Substitutions in a helical minibinder against a DUF4174 domain

The starting design was a 64-residue minibinder that rested two helices against a DUF4174 domain-containing protein from Ahrensiaceae. All structures and binding outcomes described here were predicted by computer, and none was measured.

Target sequence: MKGMKHVVSAFLAALLMATVPSGPAVAADPLADLQWKNRILLMFAKSRSDASLDKQVDVLREVRPELRERDLIVLRTAGNEETRAAIGYTSLNNGAARQLRQRFKPESSRLTIILVGKDGQEKQRWNRVVEPEEIFKIIDAMPMRQQEAGESETDS

Starting binder sequence: MDKKIKKIIKEMKEELEEILEEIDDKIWKLKDSNSEDSKEKIKIYDEIYNEAKFLYVILQFLEQ

This is the structural model for those sequences.
């Protein structure tokens, strides 16, 4: 039994972990866990009472199966409130709304809706309520979506 | 995993997603008010939300 040598090795490993700093804290990337798994519709509103925000959520909830088929989750935030999933599920840390605003820089005076692809990049933005079919048309034109649907080998 | 069990888990997750959405809507509307009554209701809904969230996460692990 090499119990004493194992204990010493554990102490040395723990000491090395304590003395070598980790790289920059990336725990502040609120979308990192979603990359290559989900497409994201980000919605930024001036306030929770924004009627356009409510309408957009309602319209999208009528087509949940079509959203799920495309791995699309919908996130909403208003003012200085934390970001939460309005459709689908993801865990978001405190401060996600600030980080998303810093990255995407939505207009402060009106509804901003941003489609983010599975690669984590912005694909489209709007400053109005958007019909789901318009969103689906953009998603369905993406090469990765066409590969998922099995439509064409040329899109591989 | 058994095909029947996998289907049940998928259906349970979809139901939980809609429950989470409904609870979030109630919290969303209550946050427009600063009344003590609204703050108490938000606390209750947050507790329910966290219970549903915990179950959802368990189902996600079971799918893997």
């Amino acid at each position: 039994m090499k119990g004493m040598k194992h204990v010493v090795s554990a102490f040395l490993a723990a000491l090395l972990m304590a003395t070598v700093p980790s790289g920059p804290a990336v725990a502040a990337d609120p979308l990192a866990d979603l990359q290559w798994k989900n497409r994201i519709l980000l919605m930024f509103a001036k306030s929770r009472s924004d009627a356009s925000l409510d309408k957009q959520v309602d319209v999208l909830r009528e087509v949940r199966p079509e959203l799920r088929e495309r791995d699309l989750i919908v996130l909403r935030t208003a003012g200085n409130e934390e970001t939460r999933a309005a459709i689908g599920y993801t865990s978001l840390n405190n401060g996600a709304a600030r980080q998303l605003r810093q990255r995407f820089k939505p207009e402060s005076s009106r509804l901003t809706i941003i489609l983010v692809g599975k690669d984590g990049q912005e694909k489209q933005r709007w400053n109005r309520v958007v019909e789901p079919e318009e969103i689906f048309k953009i998603i369905d034109a993406m090469p990765m979506r066409q590969q998922e649907a099995g439509e064409s080998e040329t899109d591989s | 995993m058994d095909k029947k069990i996998k289907k049940i888990i998928k259906e349970m997750k979809e139901e939980l997603e809609e429950i989470l959405e409904e609870i979030d809507d109630k919290i969303w509307k209550l946050k427009d008010s600063n009344s003590e009554d609204s703050k108490e209701k938000i606390k209750i809904y947050d507790e329910i939300y966290n219970e549903a969230k915990f179950l959802y996460v368990i189902l996600q692990f079971l799918e893997q």

The binder's first helix presented Glu14, Glu17, Glu18, Glu21, Asp24 and Asp25 to a surface bearing target Arg61, Arg64, Arg68, Arg76 and Arg84. Further along, binder Trp28 lay among target Arg48, Leu53, Arg76, Thr77 and Ala78. From the second helix, Lys53 and Tyr56 leaned against target Tyr89.

The first round changed binder aspartate 25 to glutamine, which was predicted to be harmless. Salt bridges to target Arg61 and Arg76 became hydrogen bonds. Elsewhere, binder Asp46 gained a bridge to target Arg84, while binder Glu21 and Lys31 lost theirs to target Arg61 and Glu82. A neutral amide apparently sufficed, but with no advantage it was not kept.

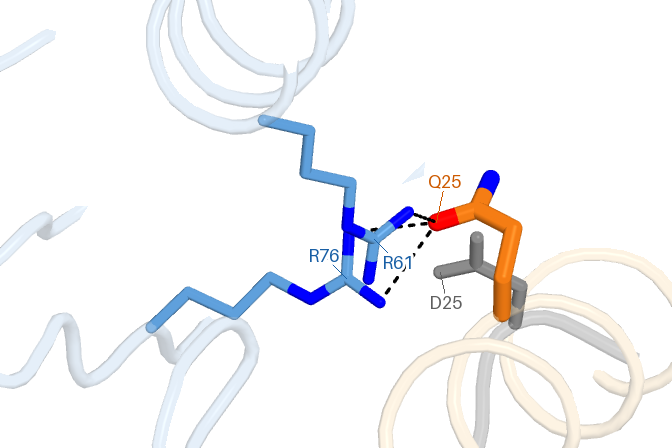
Aspartate 25 (gray) to glutamine (orange), with target Arg61 and Arg76 in blue. Throughout, dashed lines are the polar contacts of just the one model drawn; the text goes by what most predictions agree on, which may be fewer bonds.

Changing glutamate 14 to aspartate and glutamate 21 to glutamine was predicted to be harmful. Asp14 gained a salt bridge to target Arg68. Gln21, however, lost its links to target Arg61 and the Gly88 backbone, and held target Arg64 by a hydrogen bond instead of a salt bridge. Neutralizing position 21 seemed the likelier cause, although it was not tested alone.

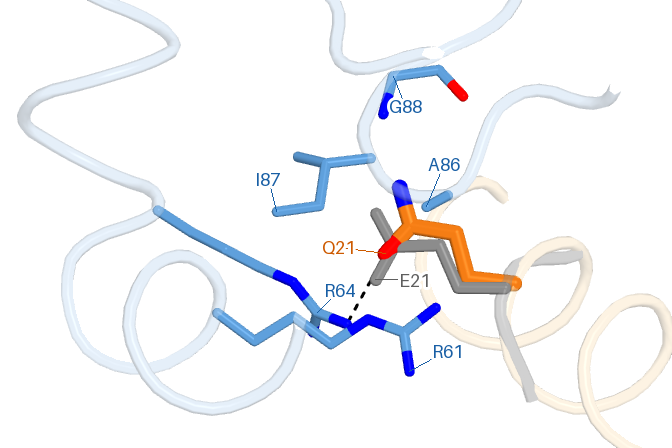
Glutamate 21 to glutamine, beside target Arg61, Arg64, Ala86, Ile87 and Gly88.

The substitution of glutamate 18 to proline was also predicted to be harmful. Glutamate had rested on target Arg64 and paired with Arg68, whereas proline made no lasting contact. Lacking a backbone amide hydrogen, proline may also have disturbed the helix.

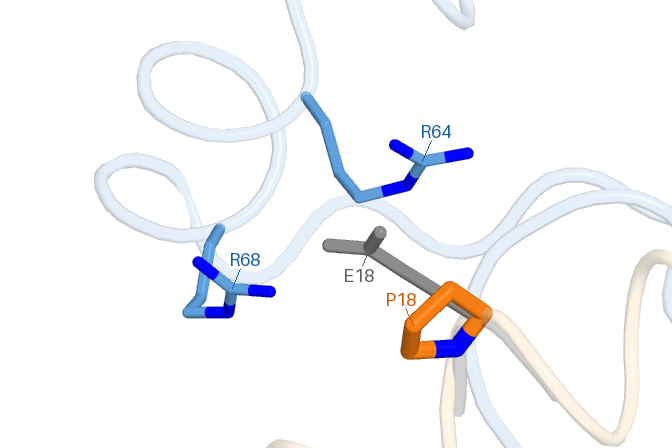
Glutamate 18 to proline, with target Arg64 and Arg68.

In the fourth round, aspartate 24 to asparagine was predicted to be helpful, and the variant became the parent sequence. Asn24 gave up salt bridges to target Arg76 and Arg84 but stayed against Arg84, hydrogen bonding to it and to the backbone of target Ala85. Binder Trp28 and Asp46 also engaged Arg84, and binder Glu17 settled against target Gly88. Unlike a carboxylate, an amide can donate hydrogen bonds, which may have suited this target strand.

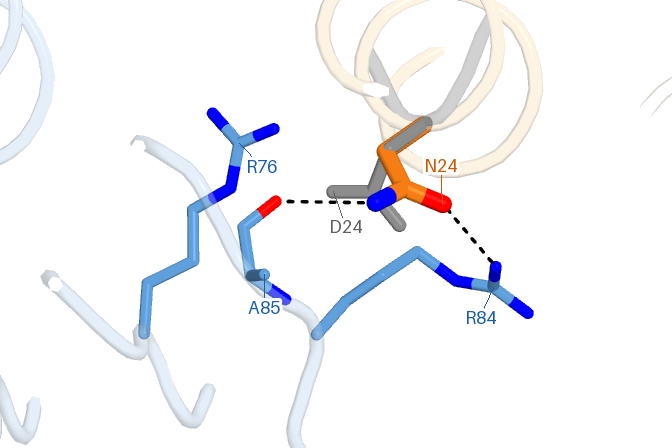
Aspartate 24 to asparagine near target Arg76, Arg84 and Ala85, with the old binder overlaid on the new pose.

Lysine 29 to arginine was predicted to be neutral and was not retained. Neither side chain held a stable contact with the target, so the exchange had little to alter.

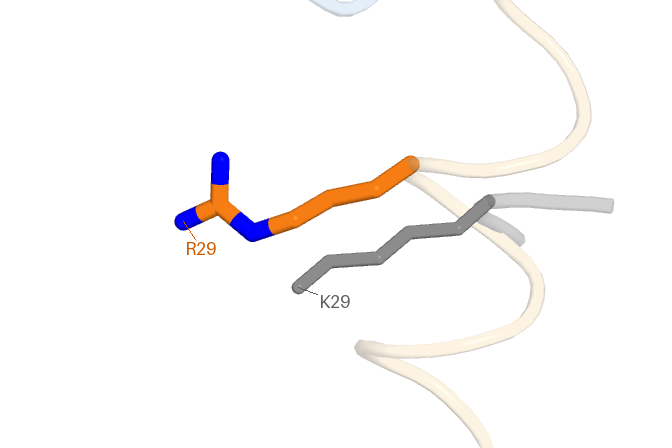
Lysine 29 to arginine, with no target residue near enough to draw.

The next round combined glutamate 18 to leucine with lysine 29 to arginine, a pair predicted to be harmless. Leu18 still lay against target Arg64 but could not bridge to Arg68. Binder Arg29 now reached target Asp54 and the Arg48 backbone, while binder Trp28 slipped off target Arg84. Gains and losses may have cancelled, and the parent sequence stood.

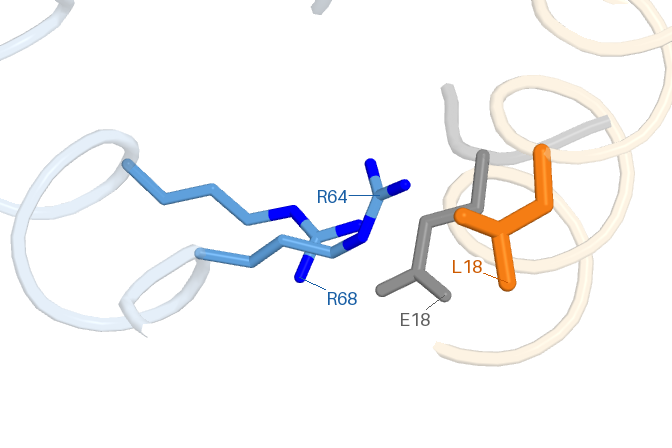
Glutamate 18 to leucine, beside target Arg64 and Arg68.

Together, aspartate 32 to valine and tyrosine 49 to glutamate were predicted to be harmful. Val32 preserved the contact with target Arg48. Tyr49 had only grazed target Tyr89 and Thr90, whereas Glu49 paired with target Arg84, apparently at the expense of binder Asp46. Binder Glu17 and Trp28 also lost touch with target Gly88 and Thr77, respectively. The new salt bridge may merely have replaced an old one, but neither substitution could be blamed alone.

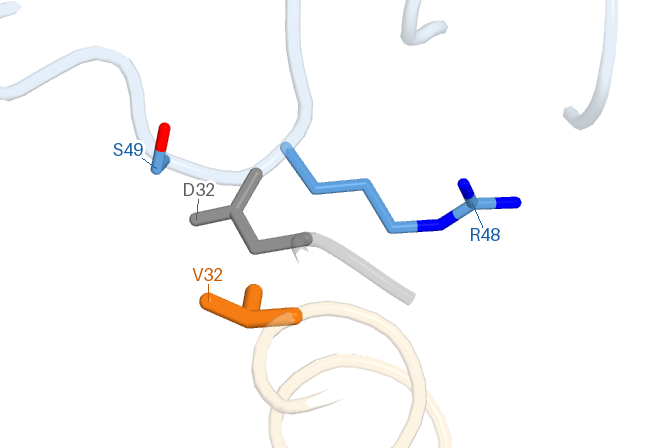
Aspartate 32 to valine, with target Arg48 and Ser49.

The eighth round, lysine 13 to arginine with glutamate 14 to glutamine, was predicted to be helpful, and both entered the parent sequence. Position 13 had no persistent target contact before or after. Gln14 remained against target Arg68 and added a hydrogen bond to it through the binder's backbone. Because that bond needs no particular side chain, the contacts did not fully explain the gain.

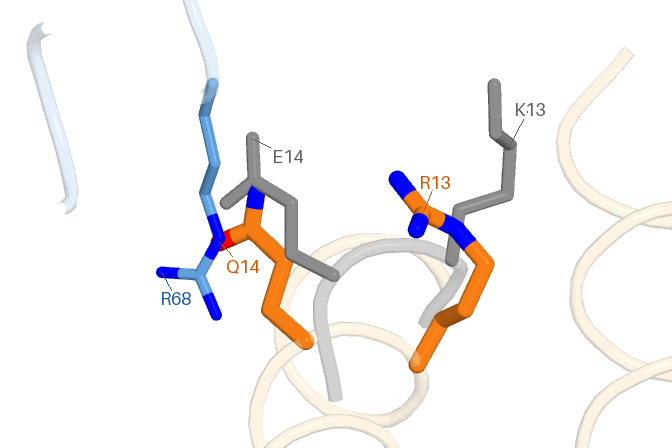
Glutamate 14 to glutamine and lysine 13 to arginine, with target Arg68.

Pairing glutamate 18 to leucine with asparagine 24 to glutamine was predicted to be harmful. Leu18 forfeited the salt bridges that glutamate now made to target Arg64 and Arg68. The longer Gln24 kept hold of target Arg84 but missed the Ala85 backbone. Since Leu18 had been tolerated in another setting, the cost may have come from the combined losses.

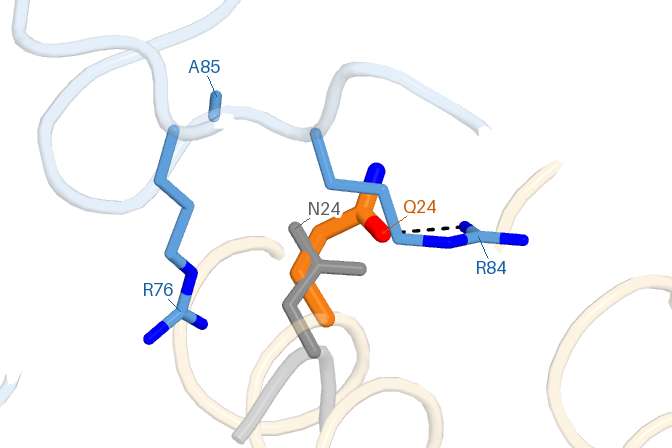
Asparagine 24 to glutamine, near target Arg76, Arg84 and Ala85.

Valine 57 to lysine was predicted to make little difference and was set aside. Valine had brushed target Phe11 and Tyr89, and lysine just as lightly met Tyr89 and Ser91, suggesting a permissive site at the rim.

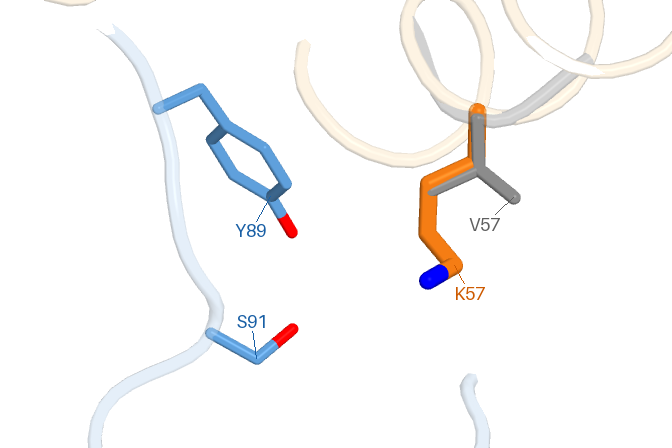
Valine 57 to lysine near target Tyr89 and Ser91, with the old binder overlaid on the new pose.

Shortening two side chains, glutamate 17 to aspartate and isoleucine 27 to valine, was predicted to be very harmful. Val27 still touched target Arg84, and Asp17 still paired with target Arg68 but no longer reached Gly88. Binder Gln14 lost its backbone bond to Arg68, and binder Glu18 its bridge to target Arg64. Reach at position 17 may therefore have mattered alongside charge, though valine could have contributed.

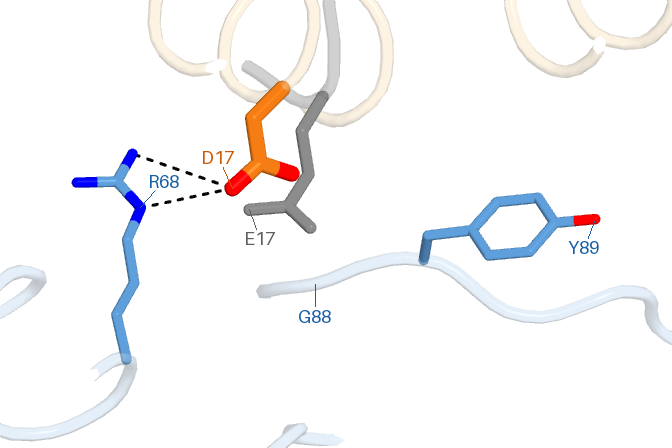
Glutamate 17 to aspartate, with target Arg68, Gly88 and Tyr89.

In the twelfth round, tryptophan 28 to histidine and tyrosine 56 to histidine were jointly predicted to be very harmful. His28 retained target Arg48 and Arg76 but gave up Leu53, Thr77, Ala78 and Arg84, while His56 stayed against target Tyr89. Binder Glu17 also shifted from target Arg68 and Gly88 to Tyr89. The small ring probably could not cover the surface spanned by tryptophan's indole, although the share due to position 56 was unknown.

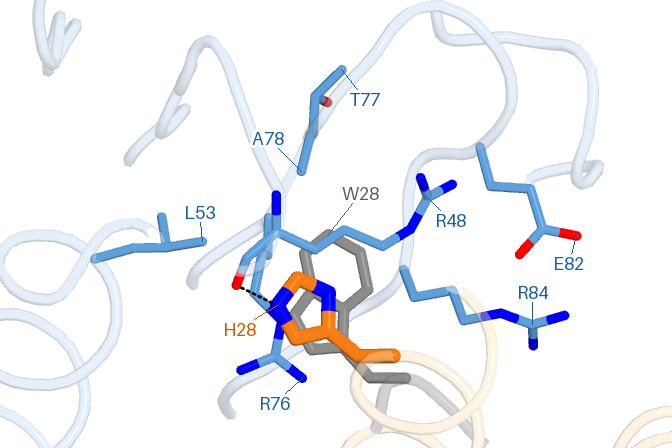
Tryptophan 28 to histidine, among target Arg48, Leu53, Arg76, Thr77, Ala78 and Arg84.

Reverting glutamine 14 to glutamate while changing lysine 53 to alanine was predicted to be helpful, and this became the parent sequence. Glu14 kept the backbone hydrogen bond to target Arg68 and added a salt bridge. Ala53 still met target Tyr89, and binder Tyr49 now joined it there. Trimming the lysine may have made room around that ring, but the two effects were not separated.

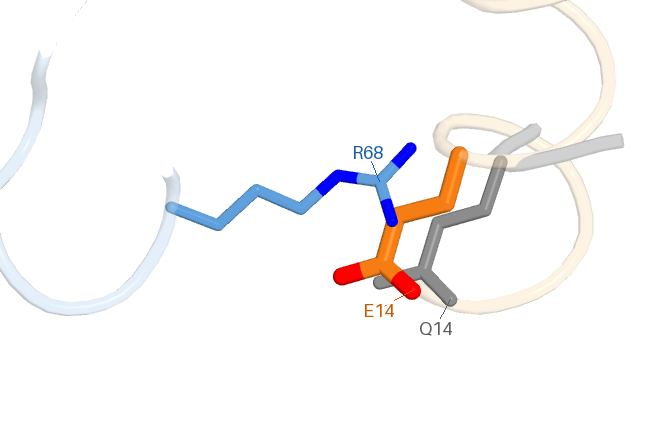
Glutamine 14 to glutamate, beside target Arg68.

On its own, glutamate 17 to tyrosine was predicted to be very harmful. Glutamate had paired with target Arg68 and fitted against Gly88, a role that a bulky neutral ring might fill poorly. The variant could not be placed reliably on the target, so its contacts remained uncertain.

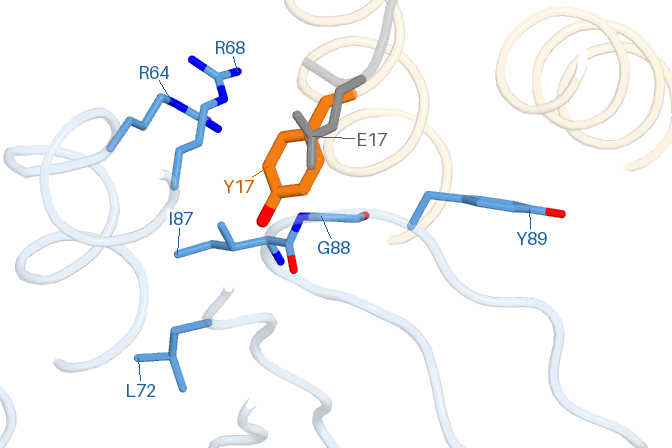
Glutamate 17 to tyrosine, overlaid on the earlier pose near target Arg64, Arg68, Leu72 and Gly88.

Lysine 29 to leucine with tyrosine 56 to lysine was likewise predicted to be strongly harmful. Leu29 scarcely reached target Arg48, and Lys56 still lay against target Tyr89. Binder Glu17 left target Gyl88's side, and binder Arg13 approached the similarly charged target Arg68. Losing the aromatic ring at position 56 was a plausible cause, consistent with the earlier histidine variant, but it was never isolated.

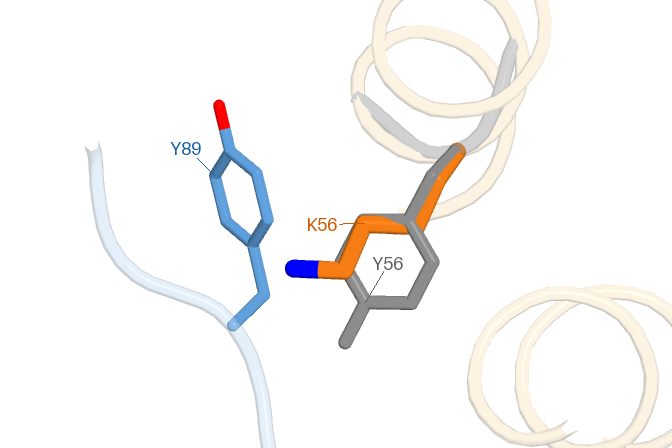
Tyrosine 56 to lysine at target Tyr89, with the old binder overlaid on the new pose.

Two charge reversals, glutamate 17 to arginine and glutamate 51 to arginine, were predicted to be severely harmful. Position 51 made no regular target contact in either form. Arg17 still touched target Gly88 but put a positive charge beside Arg68, and binder Glu14, Glu18 and Glu21 each lost some hold on the target's arginines. Repulsion at position 17 was the most natural reading.

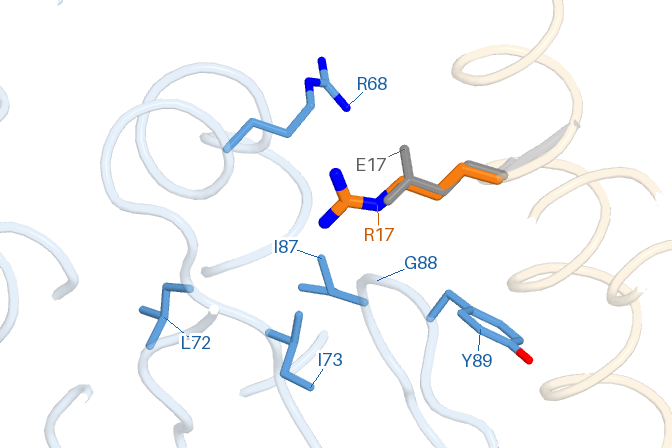
Glutamate 17 to arginine near target Arg68, Leu72, Gly88 and Tyr89, with the old binder overlaid on the new pose.

Asparagine 24 to glutamine with aspartate 46 to glutamate was predicted to be harmless, leaving the parent sequence unchanged. Gln24 again held target Arg84 without the Ala85 backbone bond, and Glu46 preserved the salt bridge to Arg84. The bond to Ala85 thus appeared dispensable here, and may not have been the whole reason for asparagine's earlier benefit.

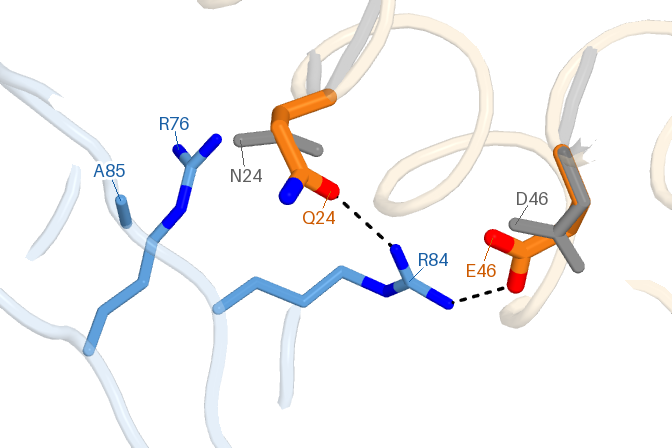
Asparagine 24 to glutamine and aspartate 46 to glutamate near target Arg76, Arg84 and Ala85, with the old binder overlaid on the new pose.

Lengthening aspartate 25 to glutamate was predicted to be harmful. Its salt bridges to target Arg61 and Arg76 survived, and binder Lys31 gained one to target Glu81. However, binder Glu21 lost its bridge to Arg61, and binder Trp28 left target Arg84 and rearranged its hydrogen bonding with target Arg48. The equally long glutamine had been tolerated earlier, so the trouble may have lain in where the charge sat.

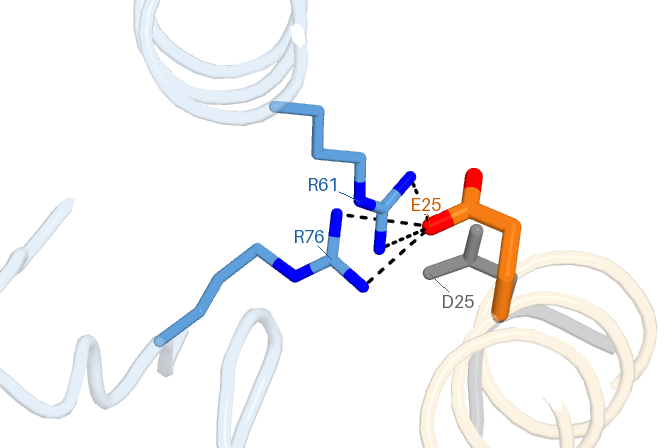
Aspartate 25 to glutamate, with target Arg61 and Arg76.

In the nineteenth round, leucine 20 to arginine and alanine 53 to valine were together predicted to be harmful. Both positions still touched target Tyr89, but binder Glu14 lost its backbone bond to target Arg68, Glu18 its bridge to the same arginine, and Glu17 its contact with target Gly88. Extra bulk around Tyr89 may have displaced the first helix.

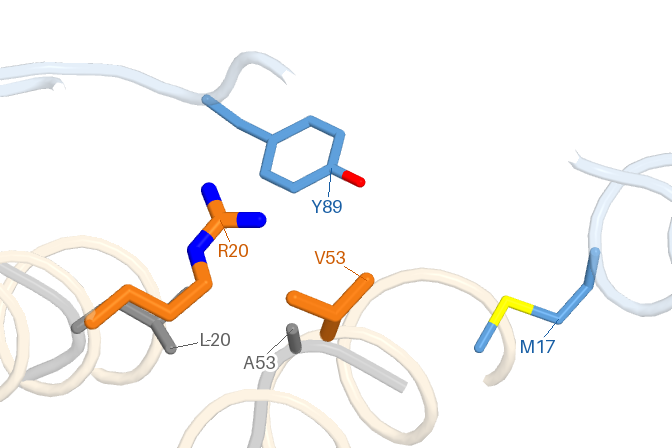
Alanine 53 to valine and leucine 20 to arginine, with target Met17 and Tyr89.

The best design was that of the thirteenth round, carrying lysine 13 to arginine, aspartate 24 to asparagine and lysine 53 to alanine. It was predicted to bind far better than the starting design, with a confidently modelled interface.

Final binder sequence: MDKKIKKIIKEMREELEEILEEINDKIWKLKDSNSEDSKEKIKIYDEIYNEAAFLYVILQFLEQ

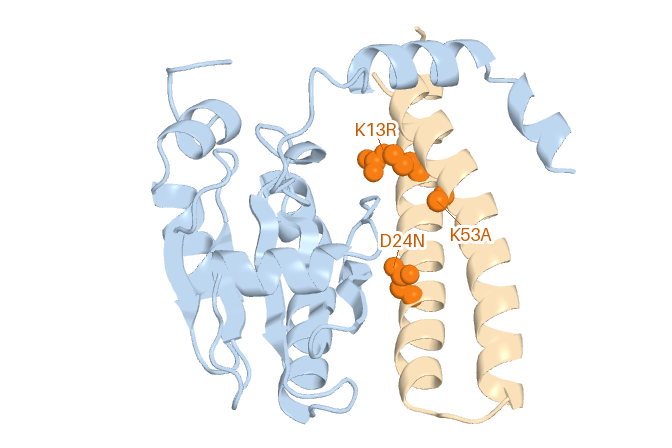
The final complex, with the target pale blue, the binder pale orange and the substituted side chains as orange spheres.

Overall, the predictions favored an acidic first helix facing target Arg61, Arg64, Arg68 and Arg76. Glutamate at binder position 17 was the clearest preference, since every variant with a shorter, aromatic or positive replacement fared far worse. Glutamate also seemed preferred at 21, while 14 and 18 were more forgiving, apart from proline at 18. Position 25 accepted aspartate or glutamine but not glutamate. Negative charge was not always an advantage, as position 24 did better with a neutral amide beside target Arg84.

The predictions also favored tryptophan at binder position 28, spread across the patch around target Leu53, and a snug group of Leu20, Tyr49, a small residue at 53 and Tyr56 around target Tyr89, although this evidence came from paired substitutions. They argued against shrinking those aromatic side chains, crowding Tyr89, or placing positive charge next to target Arg68.